# Changing a nanobody's side chains against ribonuclease VapC

The target is ribonuclease VapC from Aureimonas: MGRSMRPSIYLDTNAIIAFVEQRHAGLELLFAHAERGLVELLTSELTLAEVLVRPLQRAEDWLLQLYEGLLVEDRVVGMKSISLDILRRSAAIRAATGGKTPDSIHVATAIAGECAYLVSSDRRLRVPEGLRKIAADEIDGTLIRSWG

The starting nanobody, numbered sequentially along its chain: QVQLQESGGGLVQAGGSLRLSCAASGSIFSINDVGWYRQAPGKEREFVAGIFYVVLKGYADSVKGRFTISRDNAKNTVYLQMNSLKPEDTAVYYCAVILDPKSPPAFMNPGGPDYWGQGTQVTVSS

Every structure and binding outcome here comes from computation, and nothing was measured.

## V54N and K57N

What do V54N and K57N do in the nanobody's CDR2 loop? They are expected to hurt binding badly. In the starting design, our first baseline, Val54 rests against the target's Glu28, Ala32 and Glu35, while Lys57 only grazes its Gln65, Leu66 and Asp74. The variant has no reliable modelled pose, so neither change can be singled out, and both are dropped.

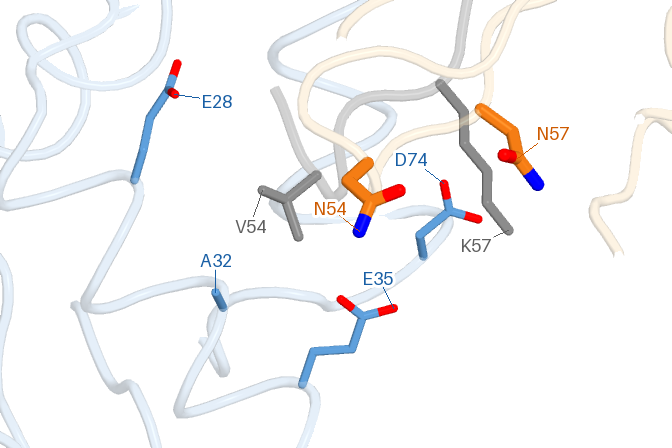
V54N and K57N near Glu28, Ala32, Glu35 and Asp74, with old side chains in gray, new ones in orange and target residues in blue. These views use one predicted model apiece and draw its polar contacts as dashes; the text counts only contacts that most of the models share.

## V55I and L56M

How do the conservative changes V55I and L56M fare? The pair is predicted to impair binding severely. Val55 and Leu56 of CDR2 cover a largely hydrophobic target patch that includes Phe19, Val20, Phe31, Leu70 and Val76. Both replacements are nonpolar, yet no convincing complex emerges, suggesting that shape matters here too. The baseline stands.

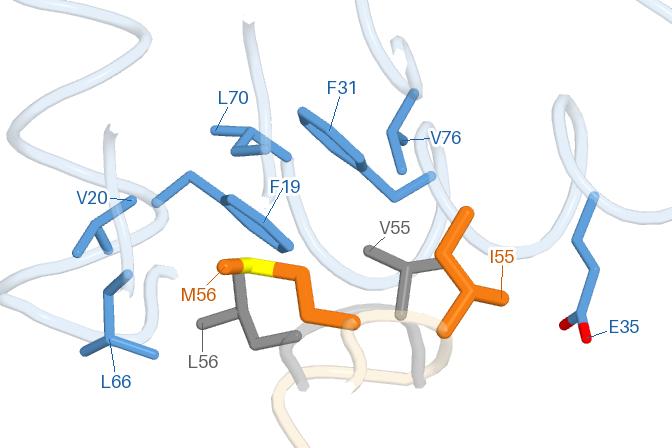
V55I and L56M beside the target's Phe19, Val20, Phe31, Leu70 and Val76.

## F52R and N109D

What about F52R in CDR2 with N109D in CDR3? Together they are expected to enhance affinity, and they form the new baseline. Phe52 lay against the target's Leu66, whereas Arg52 sits by its Arg23, an awkward meeting of positive charges. Position 109 makes no lasting contact either way.

The nanobody's Asp33 loses its salt bridge to Arg23, but its Tyr53 gains a hydrogen bond to the target's Glu28 and its Phe47 meets the target's Trp62. These shifts may help, though the contacts give no clear explanation.

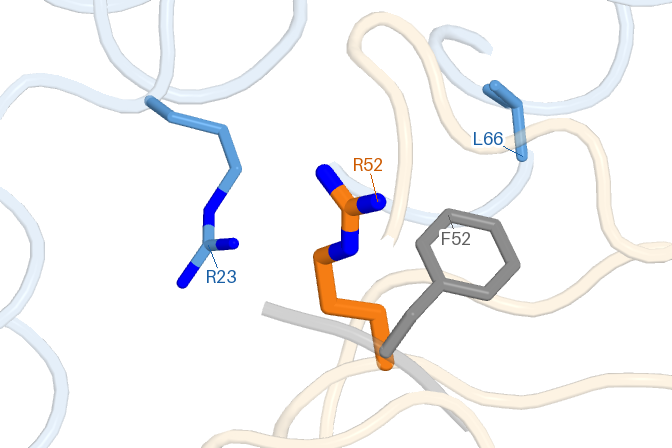
F52R with the target's Arg23 and Leu66.

## V54G and L56K

Where do V54G and L56K lead? A large drop in affinity is expected, and they are discarded. Val54 had touched the target's Glu35 and hydrogen-bonded to it through the backbone, while Leu56 nestled against its Phe19, Val20 and Leu70. No dependable pose remains. Burying lysine's charge there could be costly, although this trial cannot separate the changes.

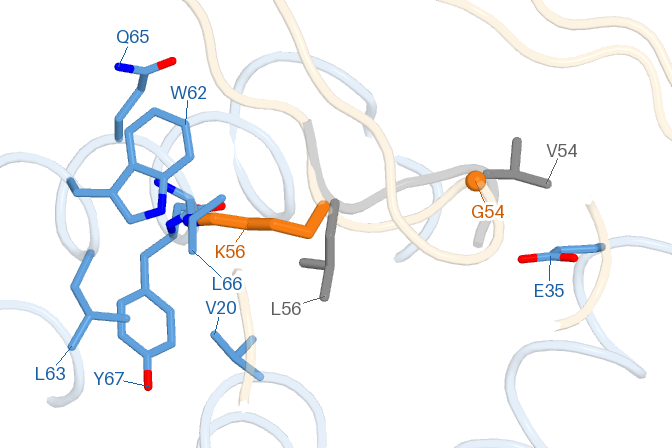
V54G and L56K laid onto the baseline's pose, near the target's Val20, Glu35 and Leu66.

## V55T and L56T

What happens with the threonines of V55T and L56T? These are expected to hurt binding greatly, so the baseline stays. The original residues jointly cover the target's Phe19, Val20, Leu70 and Val76, and the variant cannot be placed with confidence. Threonine resembles valine in shape, but its hydroxyl probably suits this oily surface poorly.

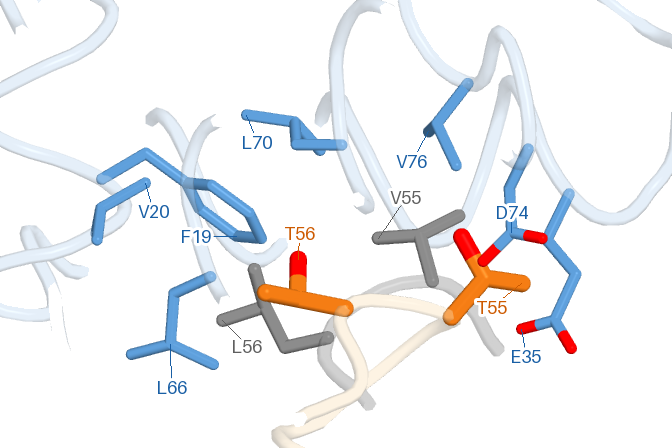
V55T and L56T by the target's Phe19, Val20, Leu70 and Val76.

## R52L

What does R52L do on its own? It is predicted to improve binding and joins the baseline. Unlike arginine, Leu52 has no persistent target contact. With that positive charge gone from beside the target's Arg23, the salt bridge from the nanobody's Asp33 returns, and its Tyr53 leaves the target's Glu28 for Val20 and Arg23. Relief of repulsion is the likely benefit.

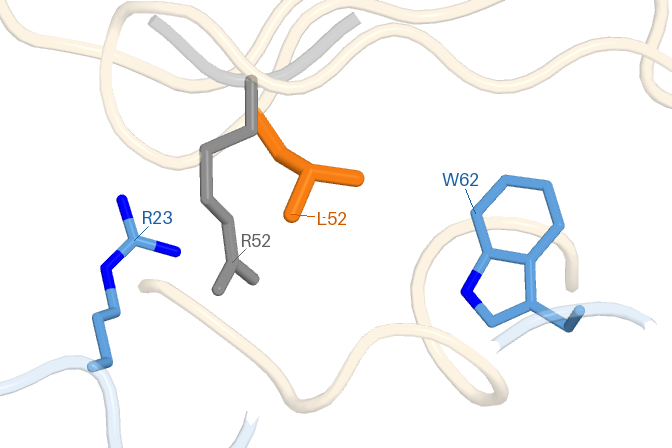
R52L near the target's Arg23 and Trp62.

## F107I

Does F107I in CDR3 make a difference? It is expected to help, and it is kept. Phe107 had no regular partner, while Ile107 just brushes the target's Trp62, which the nanobody's Pro104 stops touching. The smaller side chain may fit the loop better, but such faint contact explains little.

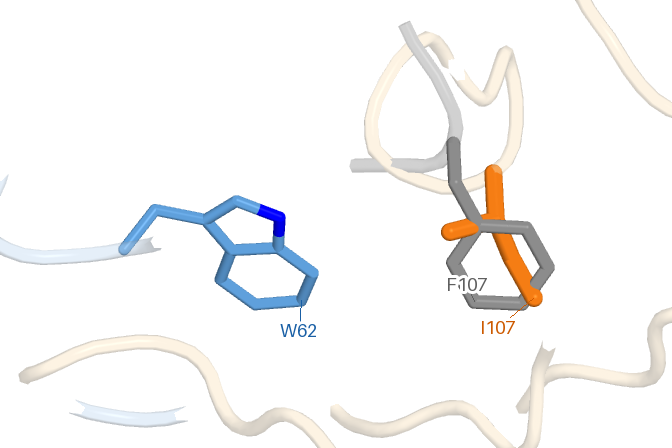
F107I beside the target's Trp62.

## K57Y and Y59I

What comes of K57Y and Y59I in CDR2? Binding is predicted to be greatly impaired, and neither is retained. Lys57 only skimmed the target, while Tyr59 leaned on the target's Gln65 and hydrogen-bonded to it through the backbone. Isoleucine could in principle keep that bond, but without a trustworthy pose the cause stays unclear.

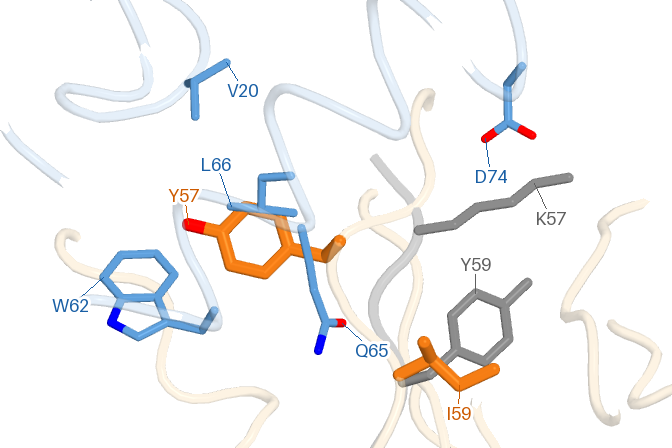
K57Y and Y59I near the target's Gln65, Leu66 and Asp74.

## Y53D and L56V

How does the interface respond to Y53D and L56V? They are expected to reduce affinity sharply, leaving no credible pose, and are set aside. Tyr53 and Leu56 both lay on the target's Phe19 and Val20. Aspartate would bring a charge to that nonpolar surface and valine would shorten leucine's reach, so either could be responsible.

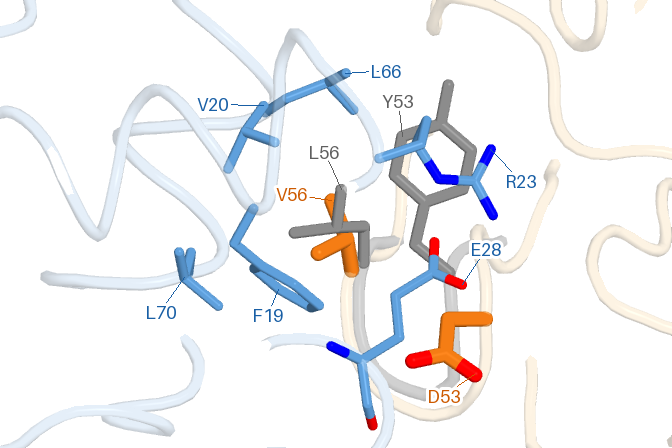
Y53D and L56V with the target's Phe19, Val20, Arg23 and Leu70.

## Y53M

And Y53M alone? It is expected to leave affinity about the same, so Tyr53 stays. Methionine keeps tyrosine's contacts with the target's Phe19, Val20 and Arg23 and also reaches Glu28. An aromatic ring appears unnecessary here.

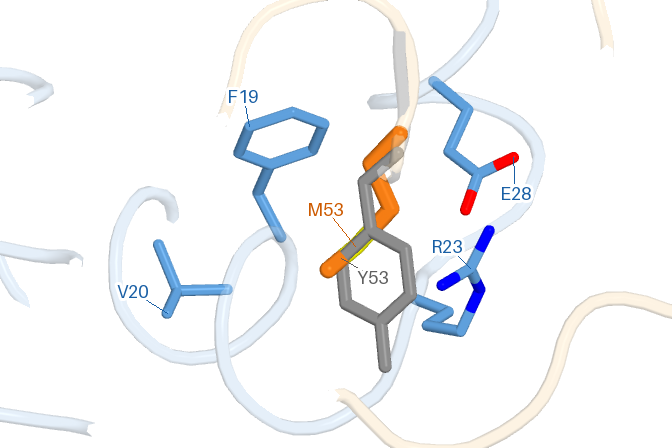
Y53M among the target's Phe19, Val20, Arg23 and Glu28.

## D33W and S103Q

What follows from D33W in CDR1 and S103Q in CDR3? The prediction is that they impair binding heavily, and the baseline holds. Asp33 formed the salt bridge to the target's Arg23, and Ser103 hydrogen-bonded to the backbone of its Glu21. The variant finds no convincing pose. Lost polar contacts or added bulk could each explain that.

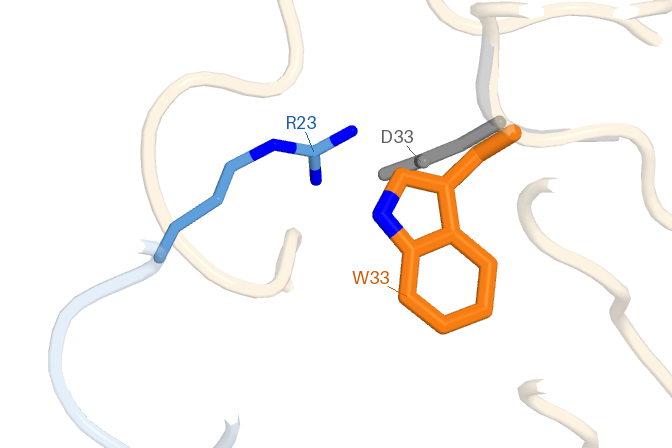
D33W laid onto the baseline's pose, next to the target's Arg23.

## P101Y

What is the effect of P101Y in CDR3? It is expected to hurt, and is not adopted. Both residues press against the target's Arg23, so the contacts do not account for the loss. Proline's rigid backbone may help shape the loop.

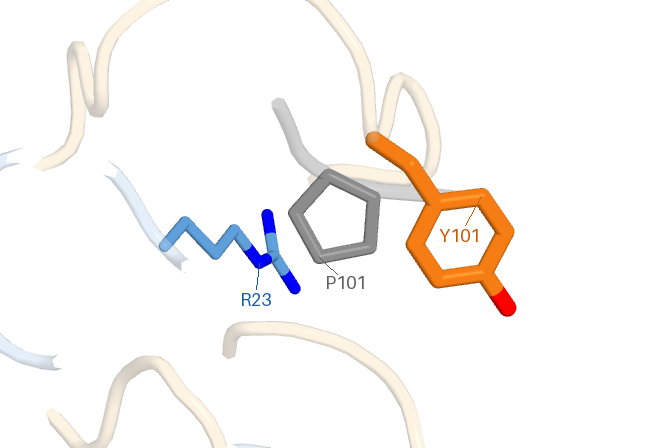
P101Y against the target's Arg23.

## Y53A and P105F

How do Y53A and P105F work together? They are predicted to improve binding, giving a new baseline. Ala53 keeps the target's Phe19, gives up Val20 and Arg23, and touches Glu28. In CDR3, Pro105 had no stable contact, whereas Phe105 lies against the target's Trp62 and Leu63, good partners for an aromatic ring. The nanobody's Ser103 also gains a backbone hydrogen bond with Arg23. The new packing is a plausible cause, but neither change is tested alone.

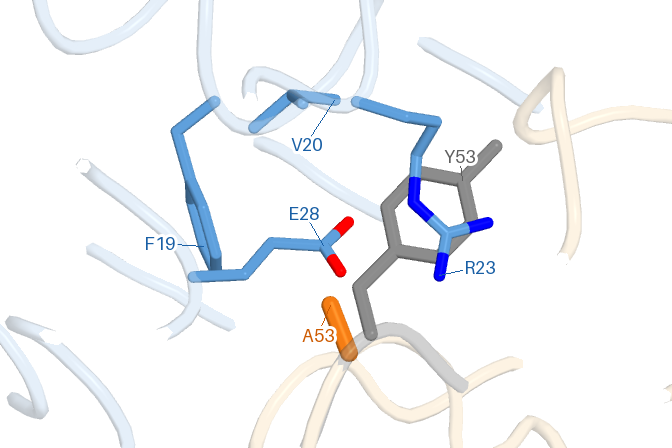
Y53A near the target's Phe19, Val20, Arg23 and Glu28.

## V54G and D109N

What do V54G and D109N bring? Little change in affinity is expected, and the baseline remains. Glycine gives up valine's contacts with the target's Ala32 and Glu35, apparently at little cost, while position 109 still has no lasting partner.

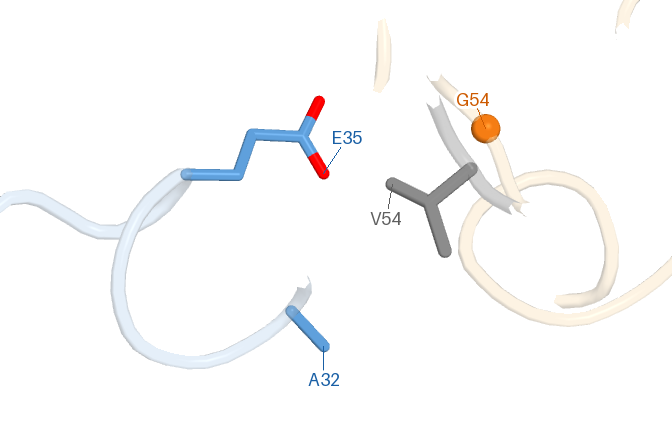
V54G, from the paired changes, by the target's Ala32 and Glu35.

## V54G

What does V54G do by itself? Again, binding is predicted to be roughly unchanged, and Val54 stays. Glycine leaves the target's Ala32 and only grazes its Glu35, which also loses a hydrogen bond from the nanobody's Asn73. This tolerance points to L56K as the likelier problem in the earlier pairing, though the baseline has since changed.

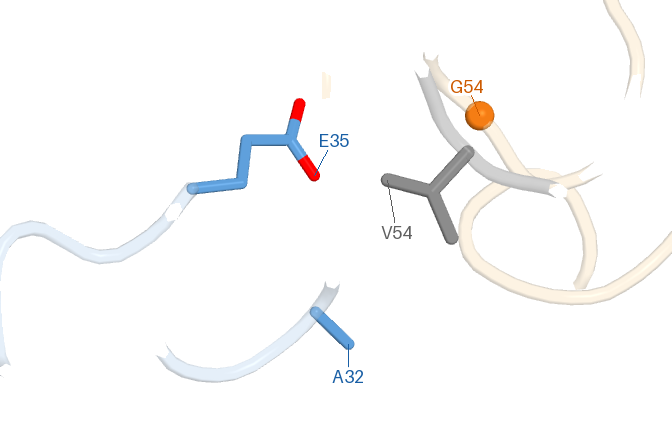
V54G alone, with the target's Ala32 and Glu35.

## Y59N

Does Y59N shift anything? It is expected to make little difference and is not carried forward. Asn59 keeps the backbone hydrogen bond to the target's Gln65, suggesting that tyrosine's ring is dispensable.

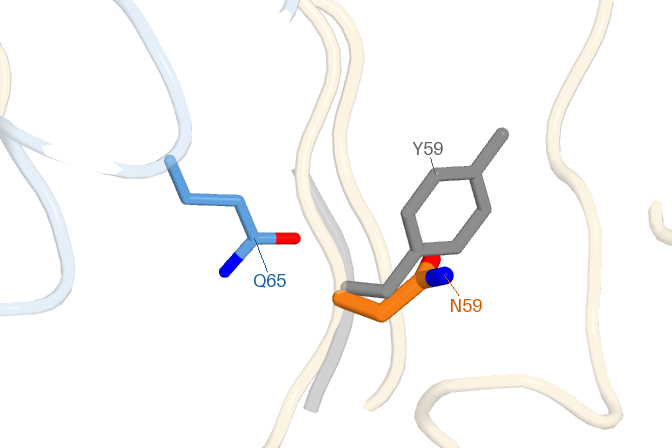
Y59N beside the target's Gln65.

## The resulting design

The best design overall carries F52L, Y53A, P105F, F107I and N109D. It has a confidently modelled interface and is predicted to bind far better than the starting nanobody.

Its sequence is: QVQLQESGGGLVQAGGSLRLSCAASGSIFSINDVGWYRQAPGKEREFVAGILAVVLKGYADSVKGRFTISRDNAKNTVYLQMNSLKPEDTAVYYCAVILDPKSPFAIMDPGGPDYWGQGTQVTVSS

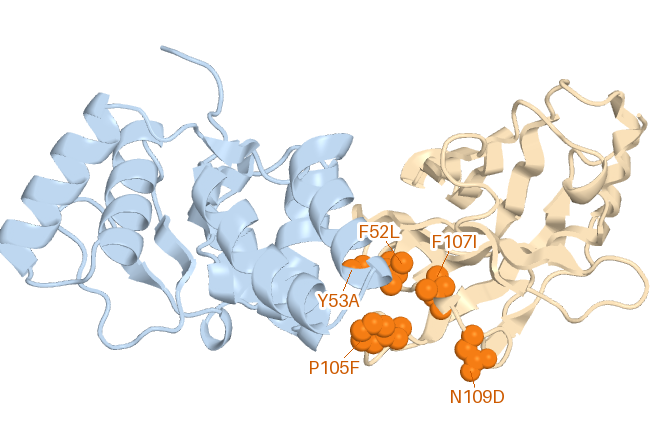
The final complex, with the target in pale blue, the nanobody in pale orange and side chains that differ from the start as orange spheres.

## What VapC wants from a binder

The predictions favor Val55 and Leu56 on the target's hydrophobic patch of Phe19, Val20, Leu70 and Val76. Every variant replacing Leu56 is predicted to bind far worse, although each carries a second change. They also favor nonpolar side chains around the target's Trp62 and Leu63, supplied by the nanobody's Phe47, Pro104, Phe105, Ile107 and Met108.

Near the target's Arg23, the favored nanobody has an acidic Asp33, a proline at 101 and an uncharged leucine at 52. Its position 53 accepts tyrosine, methionine or, alongside Phe105, alanine, while 54 tolerates glycine and 59 tolerates asparagine. The predictions argue against polar or charged groups on the hydrophobic patch, a positive charge at 52, and pairing bulkier residues at 33 and 103.